Interviewer: The target is a virulence factor from Alphaproteobacteria: MFAIALDLDWHQTALLHLKSLREAYRDVERTVGRYGFHRVQQSVYVTEEGDLTNLFAAMSALKAMPWFPECVTDIRGFRVEDWSDFTPLMKSNR

The starting minibinder is: SLSLEEVIDKFVEKAKILKDKLDEKPFSEEADSKAQEFKEFAAKHPILIKNEDKIIKKVRKTYPDDADVLVSMAKKLLKIQREKEAAAQ

The predicted pose of the binder on its target:
């Protein structure tokens, strides 16, 4: 599996994006979604596929967005062997 | 009609309102609305492009604790408006 984790400058993104900060995050999700990545957190996307080609294609597509290079403060791609959602565990018995 | 000073004061106020909402609730409809209001105000008042130094001075005087962020926001929006004006030629 591969994951993408990114950070956006909210102030710059809200001003530079044609619509809004929320639409900016939707555009990112749609863009990486074309390459098999789905959102697991606000700024973390994973794919079940092991093909590095899709990671590079997703990154190239993000770079091609007019506003994204200027607004991204950090972006990382990495291989994950396994991941889990621990949110239900943290909220159990509360 | 509004004087230049009044336009600058409203621009700085709108920048502060947007910053505070983005810091508090960035993914809210209200944050989106305040961002749109700020952008529309800048587009409605092209005189702001020519008065960046006065805007920066007003930000630093009025909101010293937020000045670095507010100046960055003001510069970004004014740059966007300058590029739109240049493209319309």
């Amino acid at each position: 599996m591969f994951a993408i984790a990114l950070d956006l400058d909210w102030h710059q993104t809200a001003l530079l994006h044609l619509k809004s900060l929320r639409e900016a995050y939707r555009d990112v999700e749609r863009t990486v979604g074309r390459y098999g990545f789905h959102r697991v957190q606000q700024s973390v996307y994973v794919t079940e596929e092991g093909d590095l080609t899709n990671l590079f294609a997703a990154m190239s597509a993000l770079k091609a967005m007019p506003w994204f290079p200027e607004c991204v403060t950090d972006i990382r791609g990495f291989r994950v062997e396994d991941w889990s959602d621990f949110t239900p565990l943290m909220k159990s018995n509360r | 009609s509004l004087s230049l000073e009044e336009v600058i004061d409203k621009f700085v106020e709108k920048a502060k309102i947007l910053k505070d909402k983005l810091d508090e609730k960035p993914f809210s409809e209200e944050a989106d609305s305040k961002a749109q209001e700020f952008k529309e105000f800048a587009a409605k008042h092209p005189i702001l492009i020519k008065n960046e130094d006065k805007i920066i001075k007003k930000v630093r005087k009025t909101y010293p604790d937020d000045a670095d962020v507010l100046v960055s926001m003001a510069k970004k929006l004014l740059k966007i408006q300058r590029e739109k004006e240049a493209a319309a030629q």

Designer: The structures and binding effects described here, however plausible, are computed predictions rather than measurements.

Interviewer: Say we engineer D32N into the binder's second helix. Gain, loss, or no real change in binding?

Designer: No real change is predicted. Binder Asp32 lies against target Ser20 and forms a salt bridge with Arg22, whereas neutral asparagine only grazes target Lys19 and Ser20. Binder Phe27 also leaves target Trp10. New hydrogen bonds may compensate, from the Phe27 backbone to target Arg22 and from binder Gln36 to the backbone of target Lys19. The starting design stays.

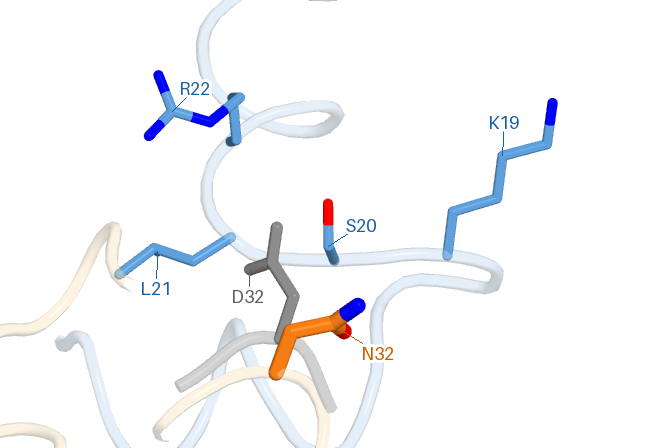
D32N, with the old side chain in gray, the new one in orange, and target Lys19, Ser20, Leu21 and Arg22 in blue. Here and below, any dashes link polar atoms that lie close in one sampled model; the text follows the consensus of the predictions, so the two can differ.

Interviewer: Would you expect S72L, in the fourth helix, to destabilise the complex?

Designer: Yes, it is likely destabilised. Binder Ser72 hydrogen-bonds to target Gln12. Leucine has no hydroxyl to make that bond, and it finds no lasting contact in exchange.

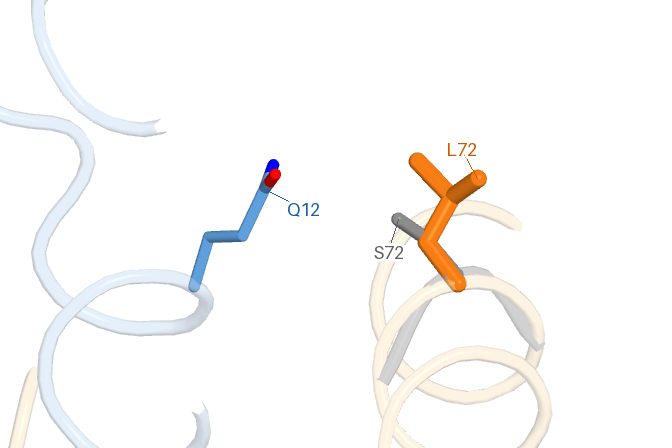
S72L, shown with target Gln12.

Interviewer: Following K76R, in the same helix, how does the binder compare with the best design so far?

Designer: It is predicted to bind better. Binder Lys76 rests against target Gln12 and Leu15 and forms a salt bridge with Glu70. Arginine keeps all of that and adds a hydrogen bond to Gln12, probably because its broad guanidinium group can serve several partners at once. The swap is carried forward.

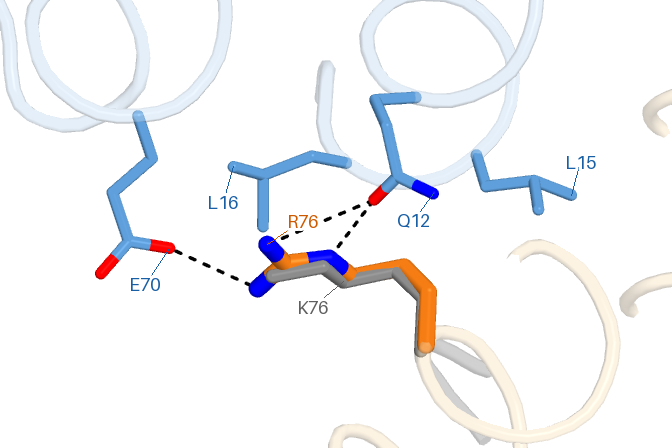
K76R, shown with target Gln12, Leu15, Leu16 and Glu70.

Interviewer: Say we put E24K into the first helix. Gain, loss, or no real change?

Designer: No real change in predicted binding. Neither glutamate nor lysine holds a steady contact with the target here, which may be why reversing the charge matters so little. Binder Glu24 stays.

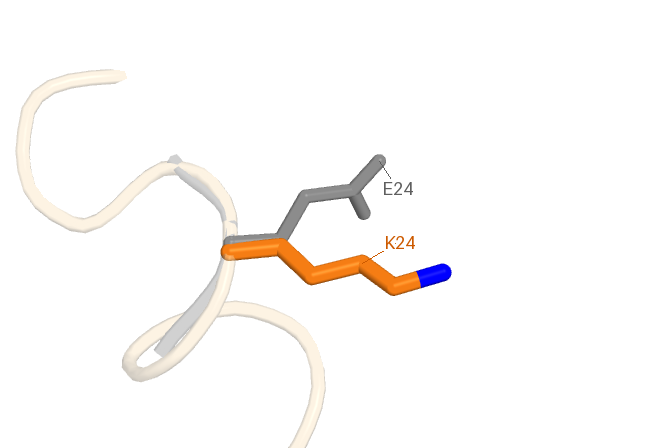
E24K, with no target residue near enough to be drawn.

Interviewer: Would M73L, in the fourth helix, destabilise the complex?

Designer: Yes, the predicted loss is large. Binder Met73 fits against target His11 and Leu15, and with leucine the binder has no reliable placement. Both are hydrophobic, so shape may be the issue: methionine's slender, flexible chain can settle where a branched one may not.

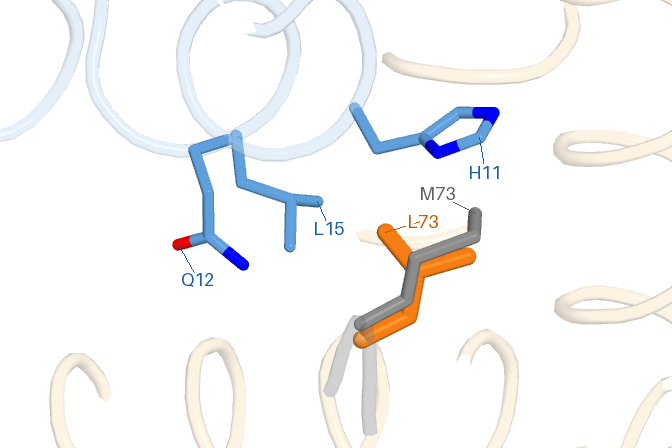
M73L, shown with target His11, Gln12 and Leu15.

Interviewer: Following D32N again, now with Arg76 in the binder, how does binding compare?

Designer: It is predicted to be comparable. The salt bridge to target Arg22 again gives way to faint contact with target Lys19 and Ser20. Binder Phe27 loses target Trp10 while its backbone gains a hydrogen bond to Arg22, perhaps an even trade. The binder keeps Asp32.

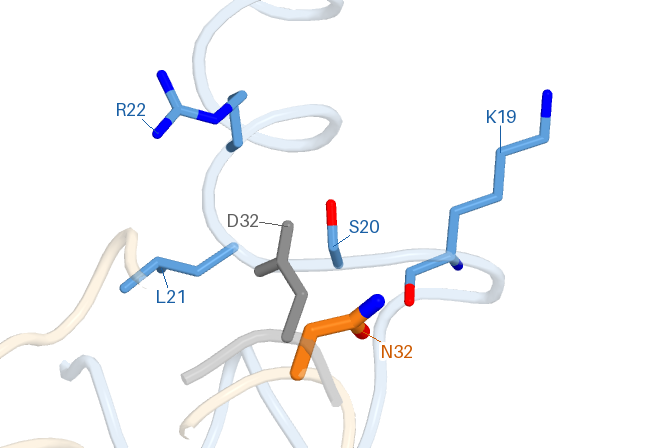
D32N, shown with target Lys19, Ser20, Leu21 and Arg22.

Interviewer: Say we introduce F27G, in the loop after the first helix. Gain, loss, or neither?

Designer: A predicted loss. The ring of binder Phe27 sits among target Trp10, Leu21, Arg22, Tyr25 and Gln42, while glycine merely brushes Arg22. Binder Glu29 picks up a salt bridge to that arginine, but apparently this cannot replace a ring covering a partly aromatic patch.

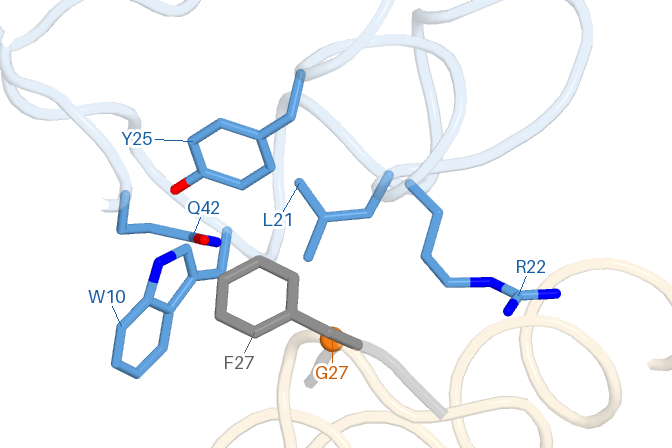
F27G, shown with target Trp10, Leu21, Arg22, Tyr25 and Gln42.

Interviewer: Would you expect A35Y, in the second helix, to destabilise the complex?

Designer: Yes, it is likely to be much less stable. Binder Ala35 only just reaches target Ala14, and the tyrosine variant has no convincing bound arrangement. There is probably too little room between the chains for such a large ring.

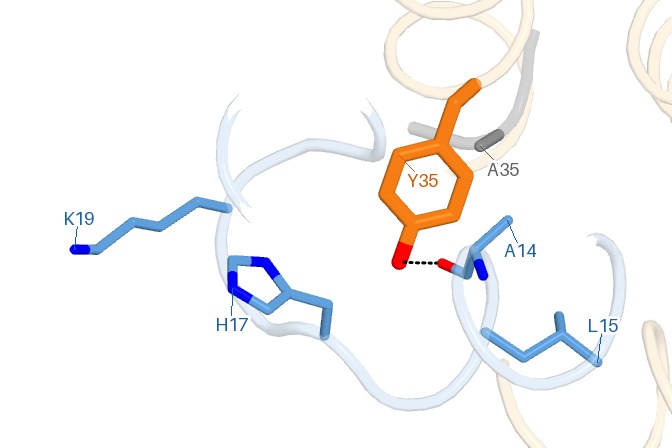
A35Y, shown with target Ala14, Leu15, His17 and Lys19.

Interviewer: Following V69T, in the fourth helix, how does the binder compare with the best design so far?

Designer: It is expected to bind comparably. Binder Val69 leans on target His11, and so does threonine. The two have similar branched shapes, which seems to matter more here than polarity. Valine is retained.

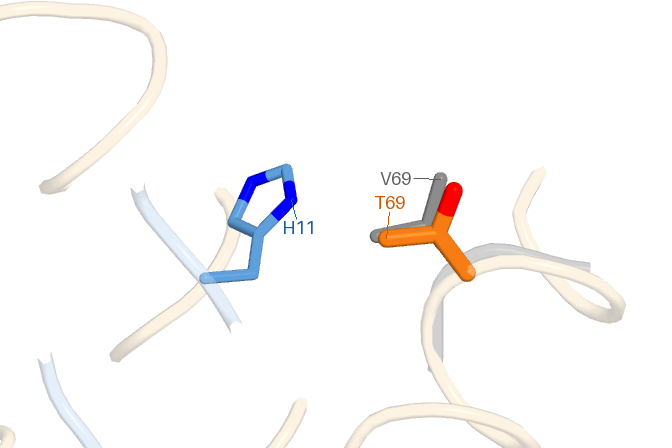
V69T, shown with target His11.

Interviewer: Say we engineer L18P into the first helix. Gain, loss, or no real change?

Designer: A large predicted loss, with no dependable bound structure. Binder Leu18 hardly meets target Leu15, so that contact explains little. Proline lacks the backbone amide hydrogen a helix needs, and it may distort the helix that presents binder Lys19, Leu22 and Asp23 to target His11.

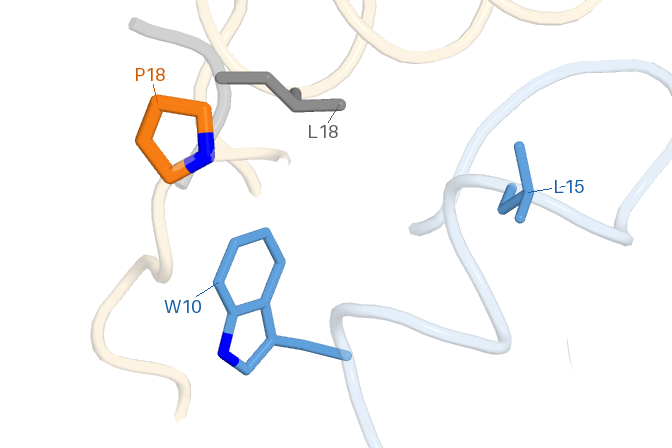
L18P, shown with target Trp10 and Leu15.

Interviewer: Would K19E, next along that helix, destabilise the complex?

Designer: Yes, greatly, according to the prediction. Binder Lys19 lies along target His11, and glutamate hydrogen-bonds to it instead. Binder Arg76 gains a salt bridge to target Asp9, and binder Ile80 reaches target Leu15. But the hydrogen bonds from binder Asp23 to target His11 and from binder Ser72 to target Gln12 disappear, and binder Met73 loses target Leu15. The new bonds seem to come at the expense of a better overall fit.

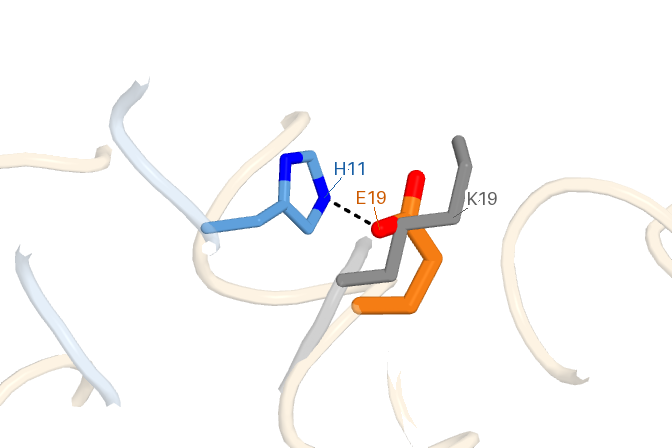
K19E, shown with target His11.

Interviewer: Following S72Y, in the fourth helix, how does binding compare?

Designer: It is predicted to be far worse. In the best design so far, binder Ser72 hydrogen-bonds to target Gln12 through both side chain and backbone. With tyrosine, the binder's placement becomes uncertain. Since leucine also loses ground, this site probably needs a side chain that is small as well as polar.

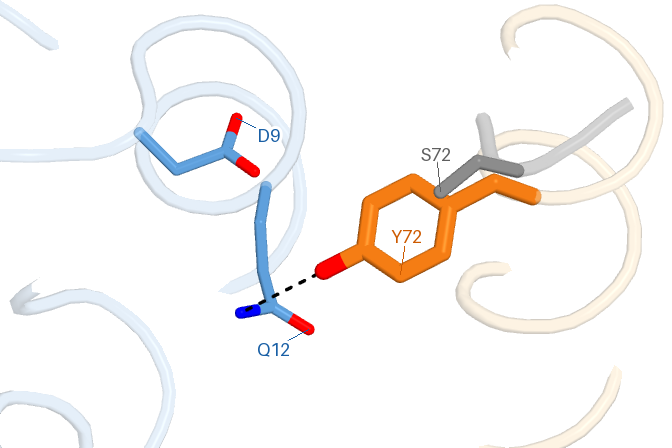
S72Y, shown with target Asp9 and Gln12.

Interviewer: Say we make L22S in the first helix. Gain, loss, or neither?

Designer: A large loss is predicted. Binder Leu22 nestles against target His11 and Ala14, and no trustworthy complex emerges with serine. A short polar side chain presumably leaves a gap where leucine supplies hydrophobic surface.

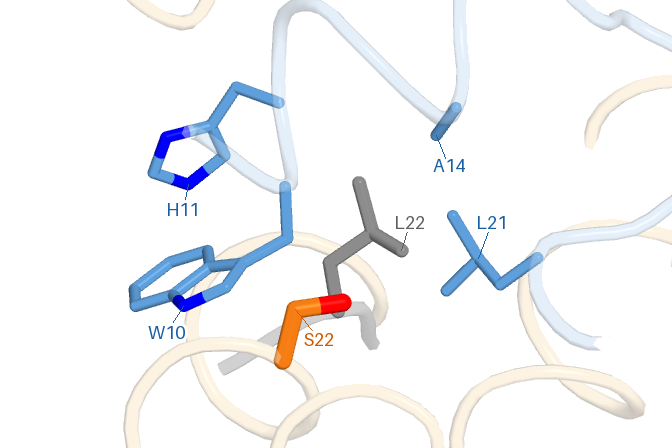
L22S, shown with target Trp10, His11, Ala14 and Leu21.

Interviewer: Would you expect D32S, in the second helix, to destabilise the complex?

Designer: Yes, it is likely severely destabilised. Binder Asp32 engages target Ser20 and Arg22, while the serine variant cannot be placed with confidence. Losing the charge is not a sufficient explanation, because asparagine is tolerated. Serine may simply be too short to stand in for either.

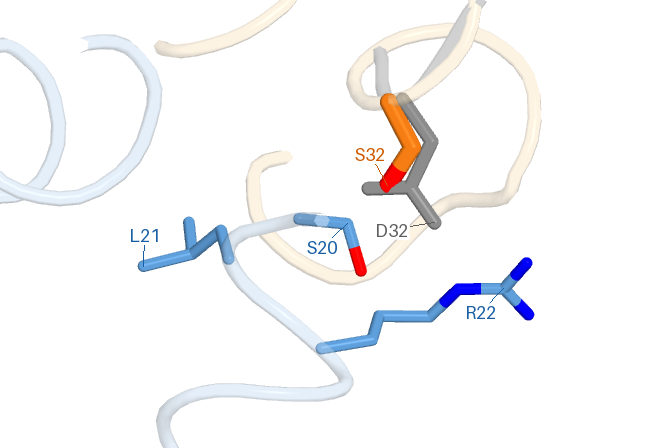
D32S laid onto the earlier design's pose, with target Ser20, Leu21 and Arg22.

Interviewer: Following A35T, a turn further along, how does the binder compare with the best design so far?

Designer: It is predicted to bind better. Where alanine skims target Ala14, binder Thr35 sits snugly against it, and binder Lys39 gains a hydrogen bond to the backbone of target Lys19. Threonine seems to fill a small space that cannot take tyrosine. This swap is carried forward alongside K76R.

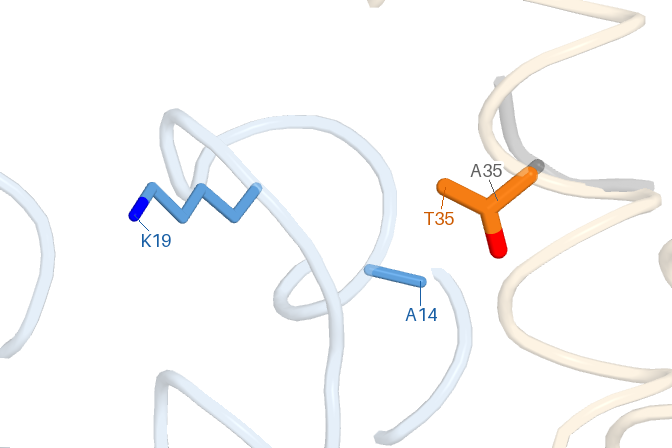
A35T, shown with target Ala14 and Lys19.

Interviewer: Say we put S28G into the loop before the second helix. Gain, loss, or no real change?

Designer: A predicted loss. Binder Ser28 has only a glancing contact with target Arg22, and glycine has none that persists, so the contacts hardly explain it. Glycine may loosen the loop that positions binder Phe27.

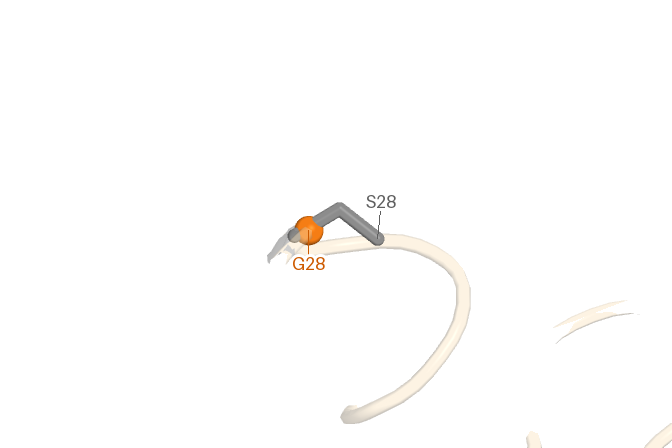
S28G, with no target residue near enough to be drawn.

Interviewer: Would K39H, in the second helix, destabilise the complex?

Designer: Yes, the modelled complex is much less stable. Binder Lys39 lies against target Leu15 and hydrogen-bonds to the target backbone at Ala14, His17 and Lys19. Histidine still touches Leu15 and bonds to its backbone, but gives up the other bonds. Its short, rigid ring probably cannot match the reach of lysine's charged tip.

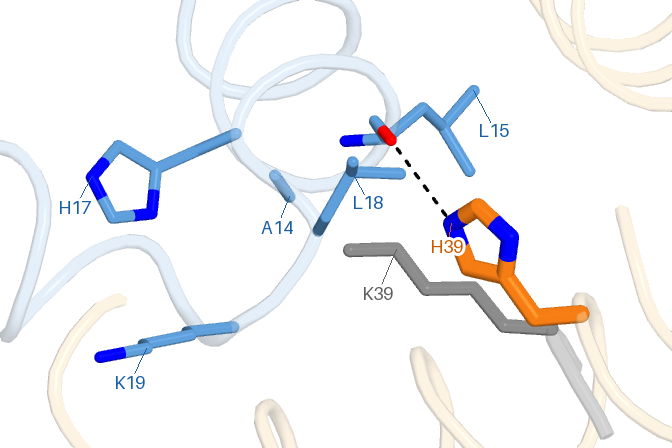
K39H, shown with target Ala14, Leu15, His17, Leu18 and Lys19.

Interviewer: Following T35L, in the same helix, how does binding compare?

Designer: It is predicted to be far worse. Leucine keeps threonine's contact with target Ala14 and adds Leu15 and Ser20. Yet binder Phe27 parts from target Trp10, and binder Asp32 no longer nestles against target Ser20 and Arg22. As with tyrosine, the bulk probably crowds the interface, so a local gain costs contact elsewhere.

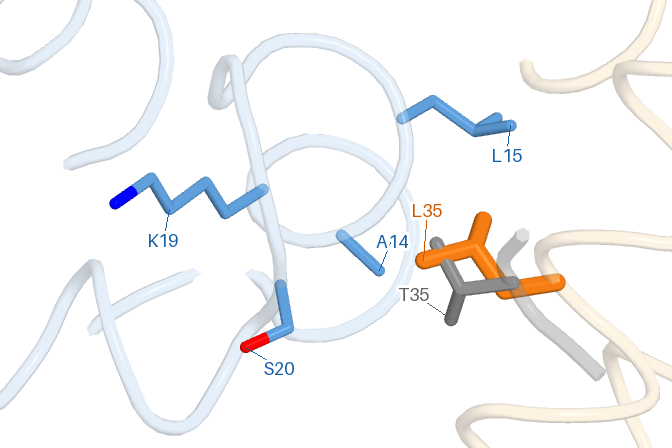
T35L, shown with target Ala14, Leu15, Lys19 and Ser20.

Interviewer: Say we engineer F27H into the loop after the first helix. Gain, loss, or no real change?

Designer: No real change is predicted. Histidine stays against target Tyr25 and Gln42, though it loses Trp10, Leu21 and Arg22. Set beside the glycine trial, this suggests that a flat ring against Tyr25 and Gln42 supplies much of what this position offers. The binder keeps Phe27.

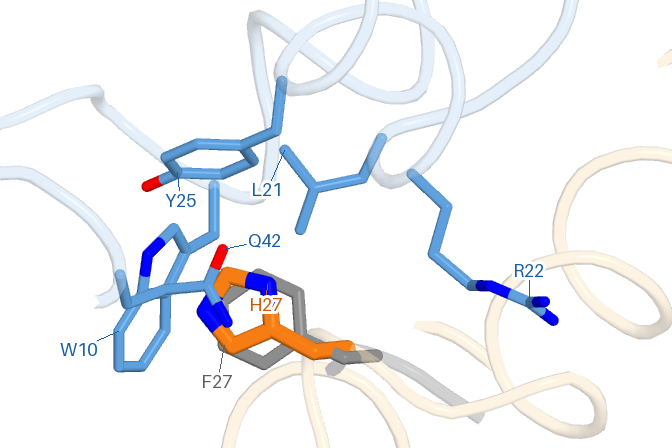
F27H, shown with target Trp10, Leu21, Arg22, Tyr25 and Gln42.

Interviewer: Which design comes out best overall?

Designer: The one carrying K76R and A35T. It is predicted to bind far better than the start, with a confidently modelled interface. Its sequence is: SLSLEEVIDKFVEKAKILKDKLDEKPFSEEADSKTQEFKEFAAKHPILIKNEDKIIKKVRKTYPDDADVLVSMAKRLLKIQREKEAAAQ

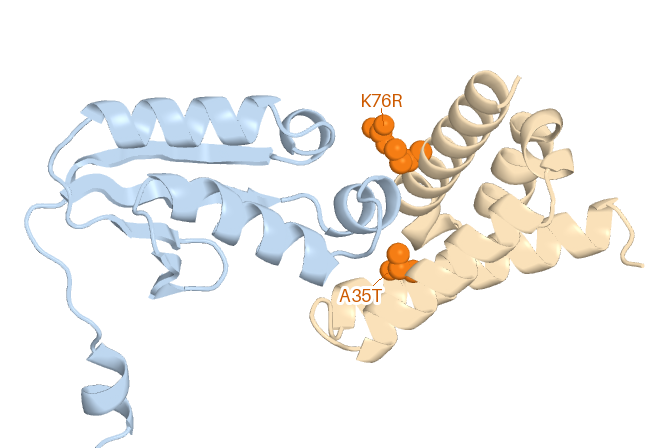
The whole final complex, with the target in pale blue, the binder in pale orange and the A35T and K76R side chains as orange spheres.

Interviewer: What does this target want from a binder?

Designer: The predictions favor a close hydrophobic fit around target His11, Ala14 and Leu15, with leucine at binder position 22, methionine at 73 and a modestly sized threonine at 35. Around that core they favor polar side chains of suitable reach: binder Lys39 for the target backbone, small Ser72 for target Gln12, and Arg76 for target Gln12 and Glu70. Binder position 27 does best with a ring facing target Tyr25 and Gln42, and position 32 with aspartate or asparagine. Binder position 69 accepts valine or threonine, and 24 accepts either charge.

On the binder, the predictions argue against bulk at 35 or 72, serine at 22 or 32, leucine at 73, histidine at 39 and glutamate in place of Lys19. They also disfavor proline at 18 and glycine at 27 or 28, so even residues with little direct contact deserve care. The swaps they reward add a contact while preserving those around it.